Engineer: The target is a bacterial GST N-terminal domain-containing protein: MPKVKLHRCQFTFLHTGLDACWNAEKALRDQGIEYEVVKHNGLKKGNRPALEALSGQSKLPVIEFEDGSAYREESKDMAKRIRAGELFS

The starting minibinder is: SNFEKYLKEQGMKVEEMIVEGEDVEDHAMYFLEEIMDEPDKVKPVFEKISDDEARMTFLDKKGNPQIVLIYKKKKGKWIMKVYQPKEN

In silico complex, binder last:
């Protein structure tokens, strides 16, 4: 079982610090945290009802924990928390 | 094209995908609004080249391209190429 689900946009090939989803994903990878990618397509004005149900908002990225709770901050703050070893605190 | 040749000479890598929908300007604005971590640090420049070609360039403050989206319509479908710097 992966430790978390990373909800992100479909452009998984963007590996640049300009990409909010990549900043969070790279932090998970660098910390060796097991995760599963769940892709969301927002091309039609951000129609993301499953994400809104999960997290109460429609922005990506979002981390889903095993208990179904959701976590989101700005991607750089998320990455900082992950790299500090504090994601599961 | 000459612009794509320039991007490749700058060491950028490219990926290609099919675009859902017909509004490539809205699609390009999605990258700014939804994907970019710090959108205030890039200057978006959208150019409609023809009915079948468009481009969006995200420039840094020095005027250098950081991400470039090139849209071409082929067989009734929009195809997007994404140019980005190689990872370091």
């Amino acid at each position: 079982m992966p430790k978390v689900k990373l909800h992100r946009c479909q452009f998984t090939f963007l590996h640049t610090g300009l990409d909010a989803c990549w900043n969070a994903e790279k932090a998970l990878r660098d910390q060796g945290i097991e995760y599963e990618v769940v892709k969301h397509n927002g091309l039609k004005k951000g129609n993301r009802p499953a994400l809104e149900a999960l997290s109460g908002q429609s922005k990506l990225p979002v981390i889903e924990f095993e208990d179904g709770s959701a976590y989101r901050e700005e991607s750089k703050d998320m990455a900082k928390r992950i790299r500090a070893g504090e994601l599961f605190s | 094209s000459n612009f794509e040749k320039y991007l490749k000479e700058q060491g950028m890598k490219v990926e290609e995908m099919i675009v859902e929908g017909e509004d490539v300007e809205d699609h390009a604005m999605y990258f700014l609004e939804e994907i970019m971590d710090e959108p205030d640090k890039v200057k978006p420049v959208f150019e409609k080249i023809s009915d079948d070609e468009a481009r969006m360039t995200f420039l840094d403050k020095k005027g250098n391209p950081q991400i470039v989206l090139i849209y071409k319509k082929k067989k009734g479908k929009w195809i997007m190429k994404v140019y980005q710097p190689k990872e370091n």

Analyst: None of these binders has been made or tested, so every structure and outcome is a prediction.

Engineer: What happens with the binder's glutamate 15 to tryptophan, in strand 1, plus isoleucine 35 to phenylalanine, in helix 2?

Analyst: The candidate ranks far worse, with no reliable placement on the target. Glu15 lay against the target's Phe13, and Ile35 against its Cys9, Phe11 and Asp19. Either larger ring might crowd the interface.

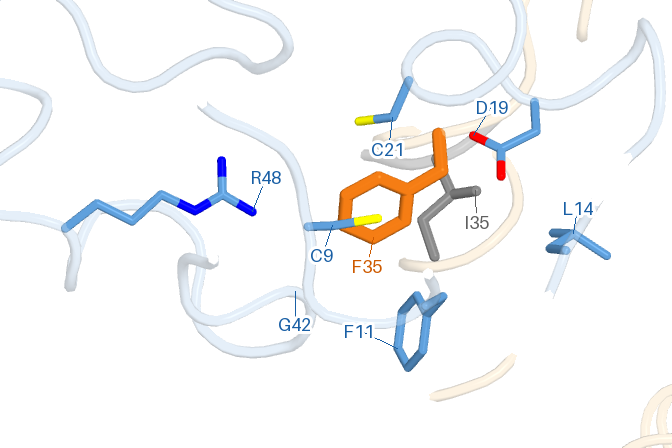
Isoleucine 35 to phenylalanine near the target's Cys9, Phe11 and Asp19, with the old side chain gray, the new one orange and target residues blue. Here and below, any dashes link polar atoms that lie close in one sampled model; the text goes by what most predictions agree on, which may be fewer bonds.

Engineer: And glutamine 66 to glutamate, in strand 4, with glutamate 87 to leucine, in the terminal loop?

Analyst: The modelled interaction gets stronger, making this the running best. Position 66 still touches the target's Leu18. Leu87 gives up a hydrogen bond to the target's His15 but stays against it, as suits a nonpolar side chain beside a ring.

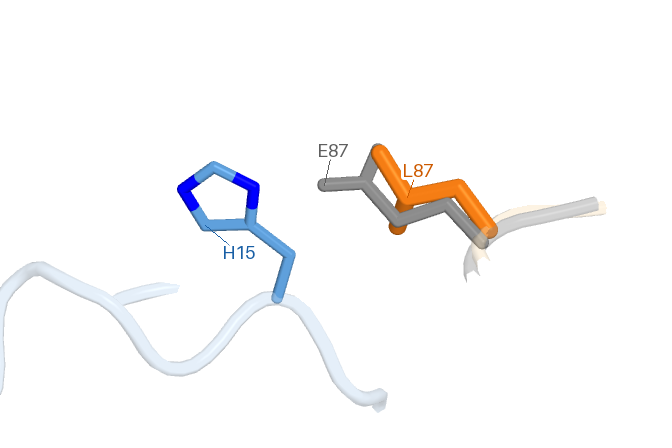
Glutamate 87 to leucine beside the target's His15.

Engineer: What about returning glutamate 66 to glutamine, keeping Leu87?

Analyst: It comes out far behind in the prediction, without a dependable binding position. Glu66 therefore matters alongside Leu87, although its contact with the target's Leu18 doesn't explain why.

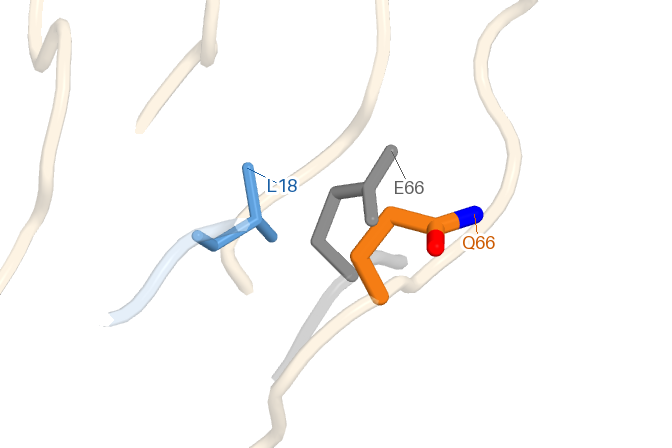
Glutamate 66 to glutamine near the target's Leu18.

Engineer: Glutamate 33 to aspartate and glutamate 34 to isoleucine, both in helix 2?

Analyst: That pair is predicted to be very harmful, leaving the docking uncertain. Glu33 had no persistent contact, but Glu34 touched the target's Cys9 and Phe11 and formed a salt bridge with its Arg48. Isoleucine cannot pair with that charge, a plausible cause.

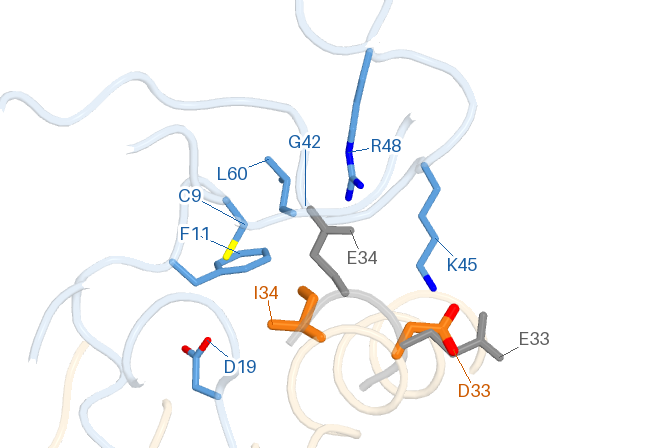
Glutamate 33 to aspartate and glutamate 34 to isoleucine near the target's Cys9, Phe11 and Arg48.

Engineer: Suppose glutamate 15 to glycine accompanies isoleucine 35 to phenylalanine?

Analyst: The candidate ranks much worse and finds no convincing fit. Glycine removes the side chain touching the target's Phe13, while Ile35 sat against its Phe11, Leu14 and Asp19. Phe35 is suspect in both pairings, but is never isolated.

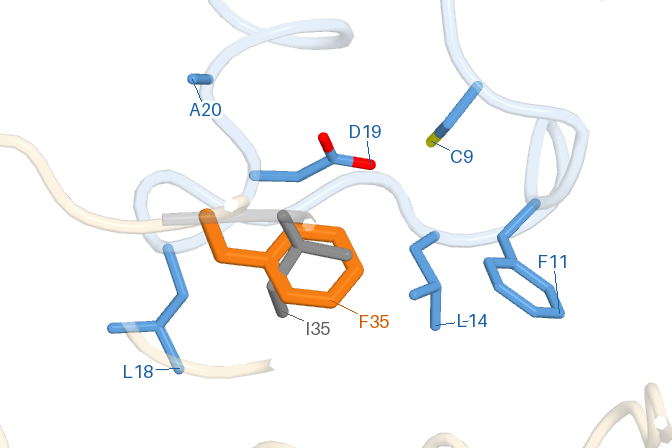
Isoleucine 35 to phenylalanine near the target's Phe11, Leu14 and Asp19.

Engineer: How does glutamate 66 to lysine fare?

Analyst: Predicted binding is much weaker, with no trustworthy arrangement. The mutation reverses the charge beside the target's Leu18. Together with the glutamine result, this suggests negative charge helps, though no salt bridge to the target accounts for it.

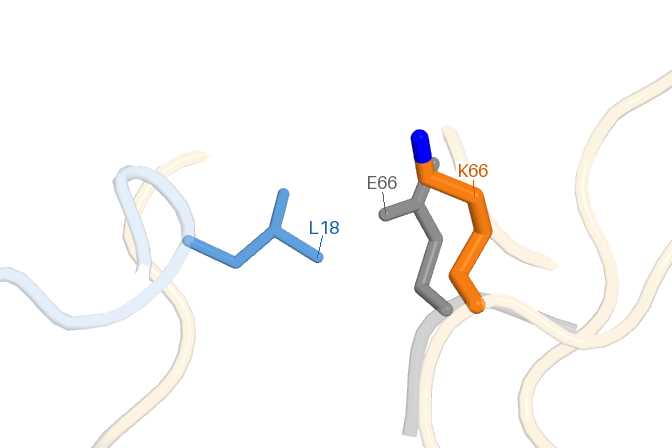
Glutamate 66 to lysine near the target's Leu18.

Engineer: Phenylalanine 31 to tryptophan, in helix 2, with aspartate 37 to serine, in the following loop?

Analyst: This falls far behind in the prediction, its placement unresolved. Phe31 rested on the target's Phe11 and Leu14, where tryptophan may be too large. Asp37 paired with the target's Arg72 and hydrogen-bonded to its Ser75, and serine lacks that charge and reach.

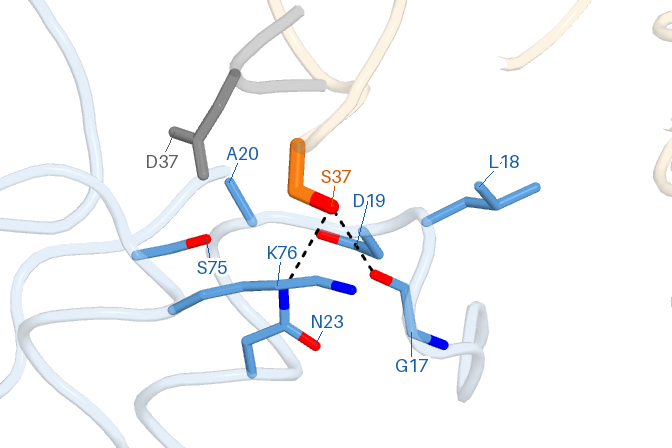
Aspartate 37 to serine near the target's Ala20, Ser75 and Lys76.

Engineer: What about glutamate 34 to tyrosine with glutamate 66 to lysine?

Analyst: It ranks far worse, with no credible complex. Tyrosine cannot keep Glu34's salt bridge to the target's Arg48, but Lys66, beside the target's Leu18, was already damaging alone, so tyrosine's effect is unclear.

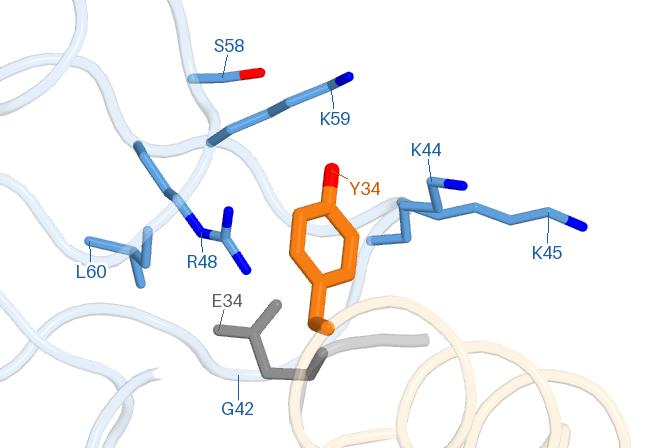
Glutamate 34 to tyrosine near the target's Lys45 and Arg48.

Engineer: And glutamate 33 to isoleucine with leucine 87 to methionine?

Analyst: The modelled interaction gets weaker. Neither residue at 33 holds a contact, while Met87 keeps the target's His15 and reaches its Trp22. Elsewhere some contacts form, but the binder's Glu34 leaves Phe11, Ile35 leaves Leu14 and Asp37 loses its Arg72 salt bridge, which may outweigh them.

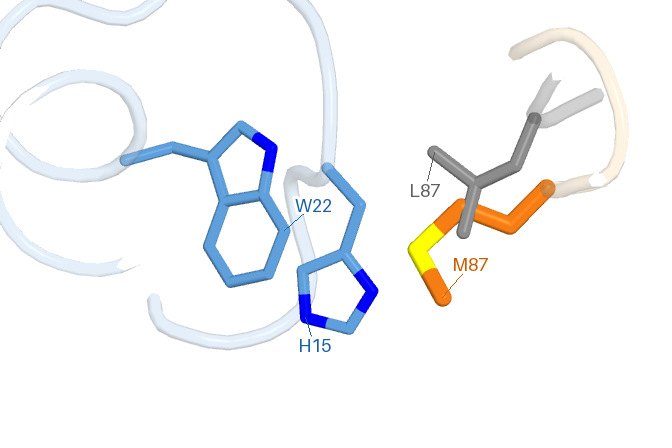
Leucine 87 to methionine beside the target's His15 and Trp22.

Engineer: Phenylalanine 31 to tyrosine, plus glutamine 84 to glutamate in strand 5?

Analyst: The combination is predicted to be very harmful, and the binder doesn't settle reliably. Tyrosine adds a hydroxyl by the target's nonpolar Phe11 and Leu14. Gln84 hydrogen-bonded to the backbone of the target's Phe13 and His15, and glutamate cannot donate such bonds. Either could be responsible.

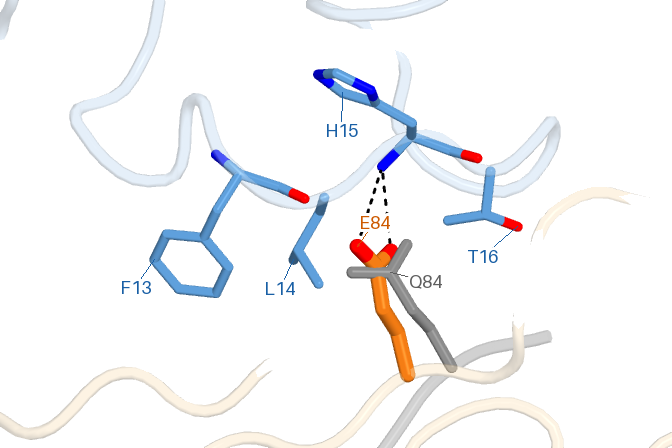
Glutamine 84 to glutamate near the target's Phe13, Leu14 and His15.

Engineer: Histidine 27 to valine, in helix 2, with methionine 36 to glutamine, in the loop after it?

Analyst: This comes out ahead in the prediction, and both mutations join the running best. Neither residue at 27 steadily touches the target. Met36 leaned on the target's Leu18, whereas Gln36 hydrogen-bonds to its backbone. The binder's Phe58 also meets Leu18, and Glu20 meets Leu43. The new bond may help, but neither mutation is isolated.

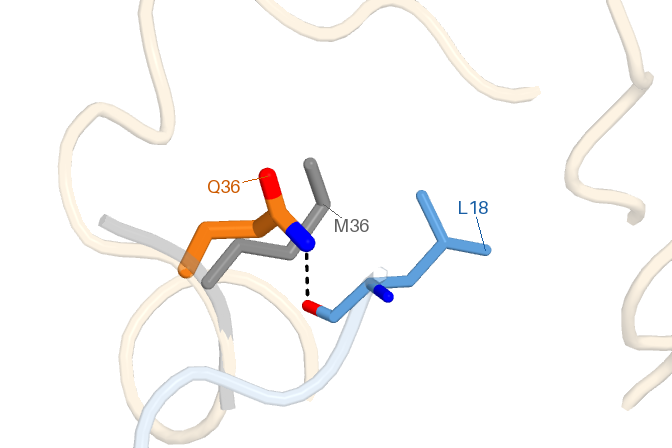
Methionine 36 to glutamine beside the target's Leu18.

Engineer: What does glutamate 20 to aspartate do, in the loop after strand 1?

Analyst: Predicted binding is much weaker. Glu20 lay against the target's Leu43, which the shorter aspartate only grazes. The binder's Tyr30 also loses Phe11 and a hydrogen bond to Gln10. With charge unchanged, reach seems to matter.

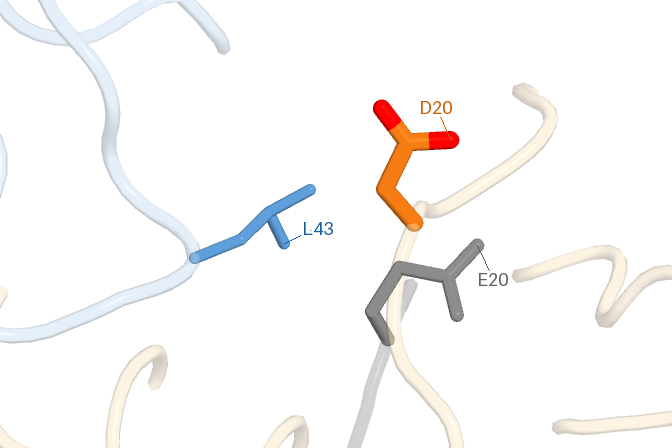
Glutamate 20 to aspartate near the target's Leu43.

Engineer: Phenylalanine 31 to aspartate with glutamate 66 to leucine?

Analyst: The candidate ranks far worse, and the binder shifts. Asp31 abandons the target's Phe11 and Leu14 for its Lys45 and a salt bridge with Arg48. Leu66 keeps the target's Leu18 but loses a hydrogen bond to Thr16. The new charge pair apparently cannot offset the losses.

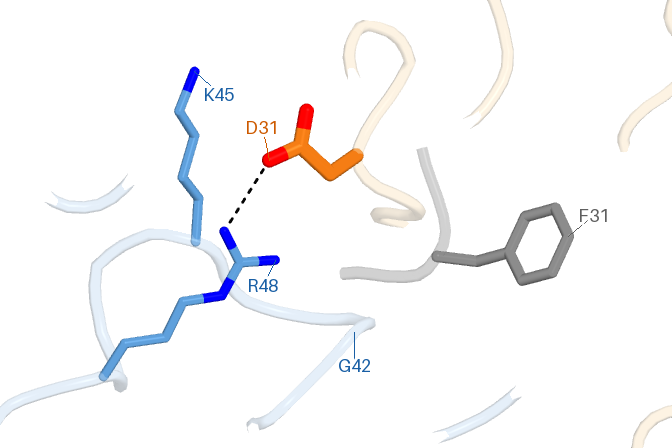
Phenylalanine 31 to aspartate near the target's Lys45 and Arg48, with the old binder laid onto the new pose.

Engineer: How about glutamine 84 to tyrosine?

Analyst: The modelled interaction gets stronger, so Tyr84 enters the running best. It trades glutamine's backbone hydrogen bonds for ring contact with the target's Phe13 and Leu14, probably a good match for that nonpolar surface. The binder's Val19 and Glu34 now touch Leu43, while Glu20 leaves it.

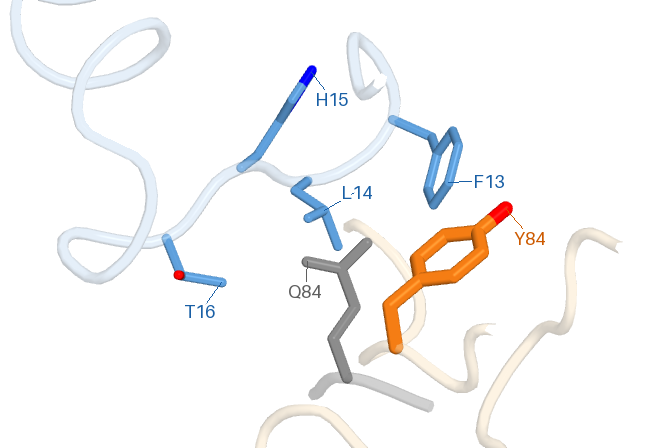
Glutamine 84 to tyrosine beside the target's Phe13 and Leu14.

Engineer: Valine 82 to tryptophan and tyrosine 84 to phenylalanine, both in strand 5?

Analyst: They come out far behind in the prediction, with no dependable docking. Val82 and Tyr84 both touched the target's Phe13. Tryptophan may overfill that space, though the missing hydroxyl could also matter.

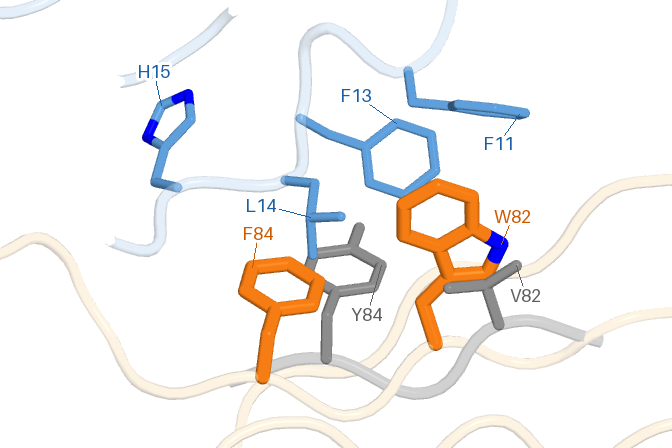
Valine 82 to tryptophan and tyrosine 84 to phenylalanine near the target's Phe13 and Leu14.

Engineer: And glutamate 66 to leucine alone?

Analyst: It is predicted to be very harmful. Leu66 keeps the target's Leu18 but loses Thr16. The binder shifts, breaking its Ile35 backbone bond to Ala20 and Glu34's contacts with Phe11 and Leu43. Nonpolar contact alone appears insufficient here.

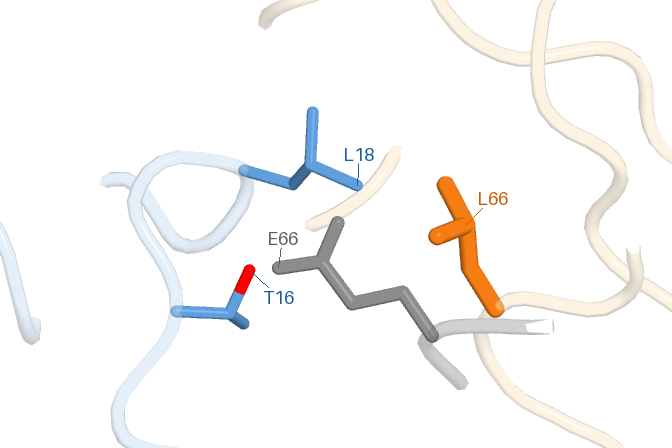
Glutamate 66 to leucine near the target's Thr16 and Leu18.

Engineer: Which design is best overall?

Analyst: The one carrying Val27, Gln36, Glu66, Tyr84 and Leu87, which ranks far better than the start and has a confidently predicted interface: SNFEKYLKEQGMKVEEMIVEGEDVEDVAMYFLEEIQDEPDKVKPVFEKISDDEARMTFLDKKGNPEIVLIYKKKKGKWIMKVYYPKLN

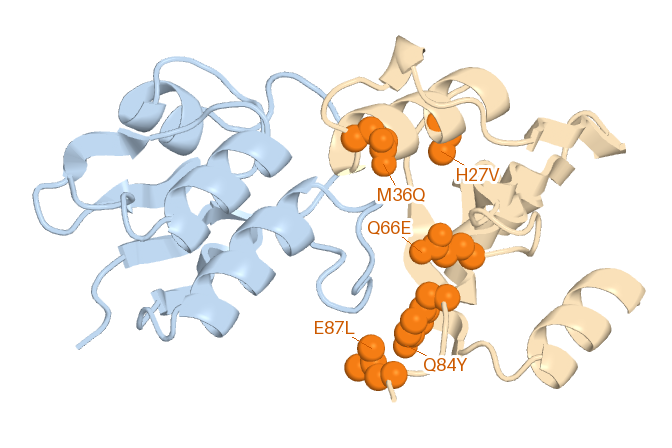
The whole final complex, target pale blue and binder pale orange, with side chains that differ from the start as orange spheres.

Engineer: So what does this target want from a binder?

Analyst: The predictions favor nonpolar and aromatic cover for the target's Phe11, Phe13 and Leu14, supplied by the binder's Met17, Phe31, Ile35, Ile67, Val82 and Tyr84, with Leu87 against His15. Around that patch they favor acidic and polar residues: the binder's Glu20, Glu33 and Glu34 pair with Lys44, Lys45 and Arg48, Asp37 bonds to Ser75, and Gln36 to the Leu18 backbone.

The clearest single preferences are tyrosine over glutamine at binder position 84, glutamate over aspartate at 20, and glutamate over glutamine, lysine or leucine at 66. Less certainly, since these mutations came in pairs, the predictions discourage larger rings at 31, 35 and 82, and removing the charge at 34 or 37.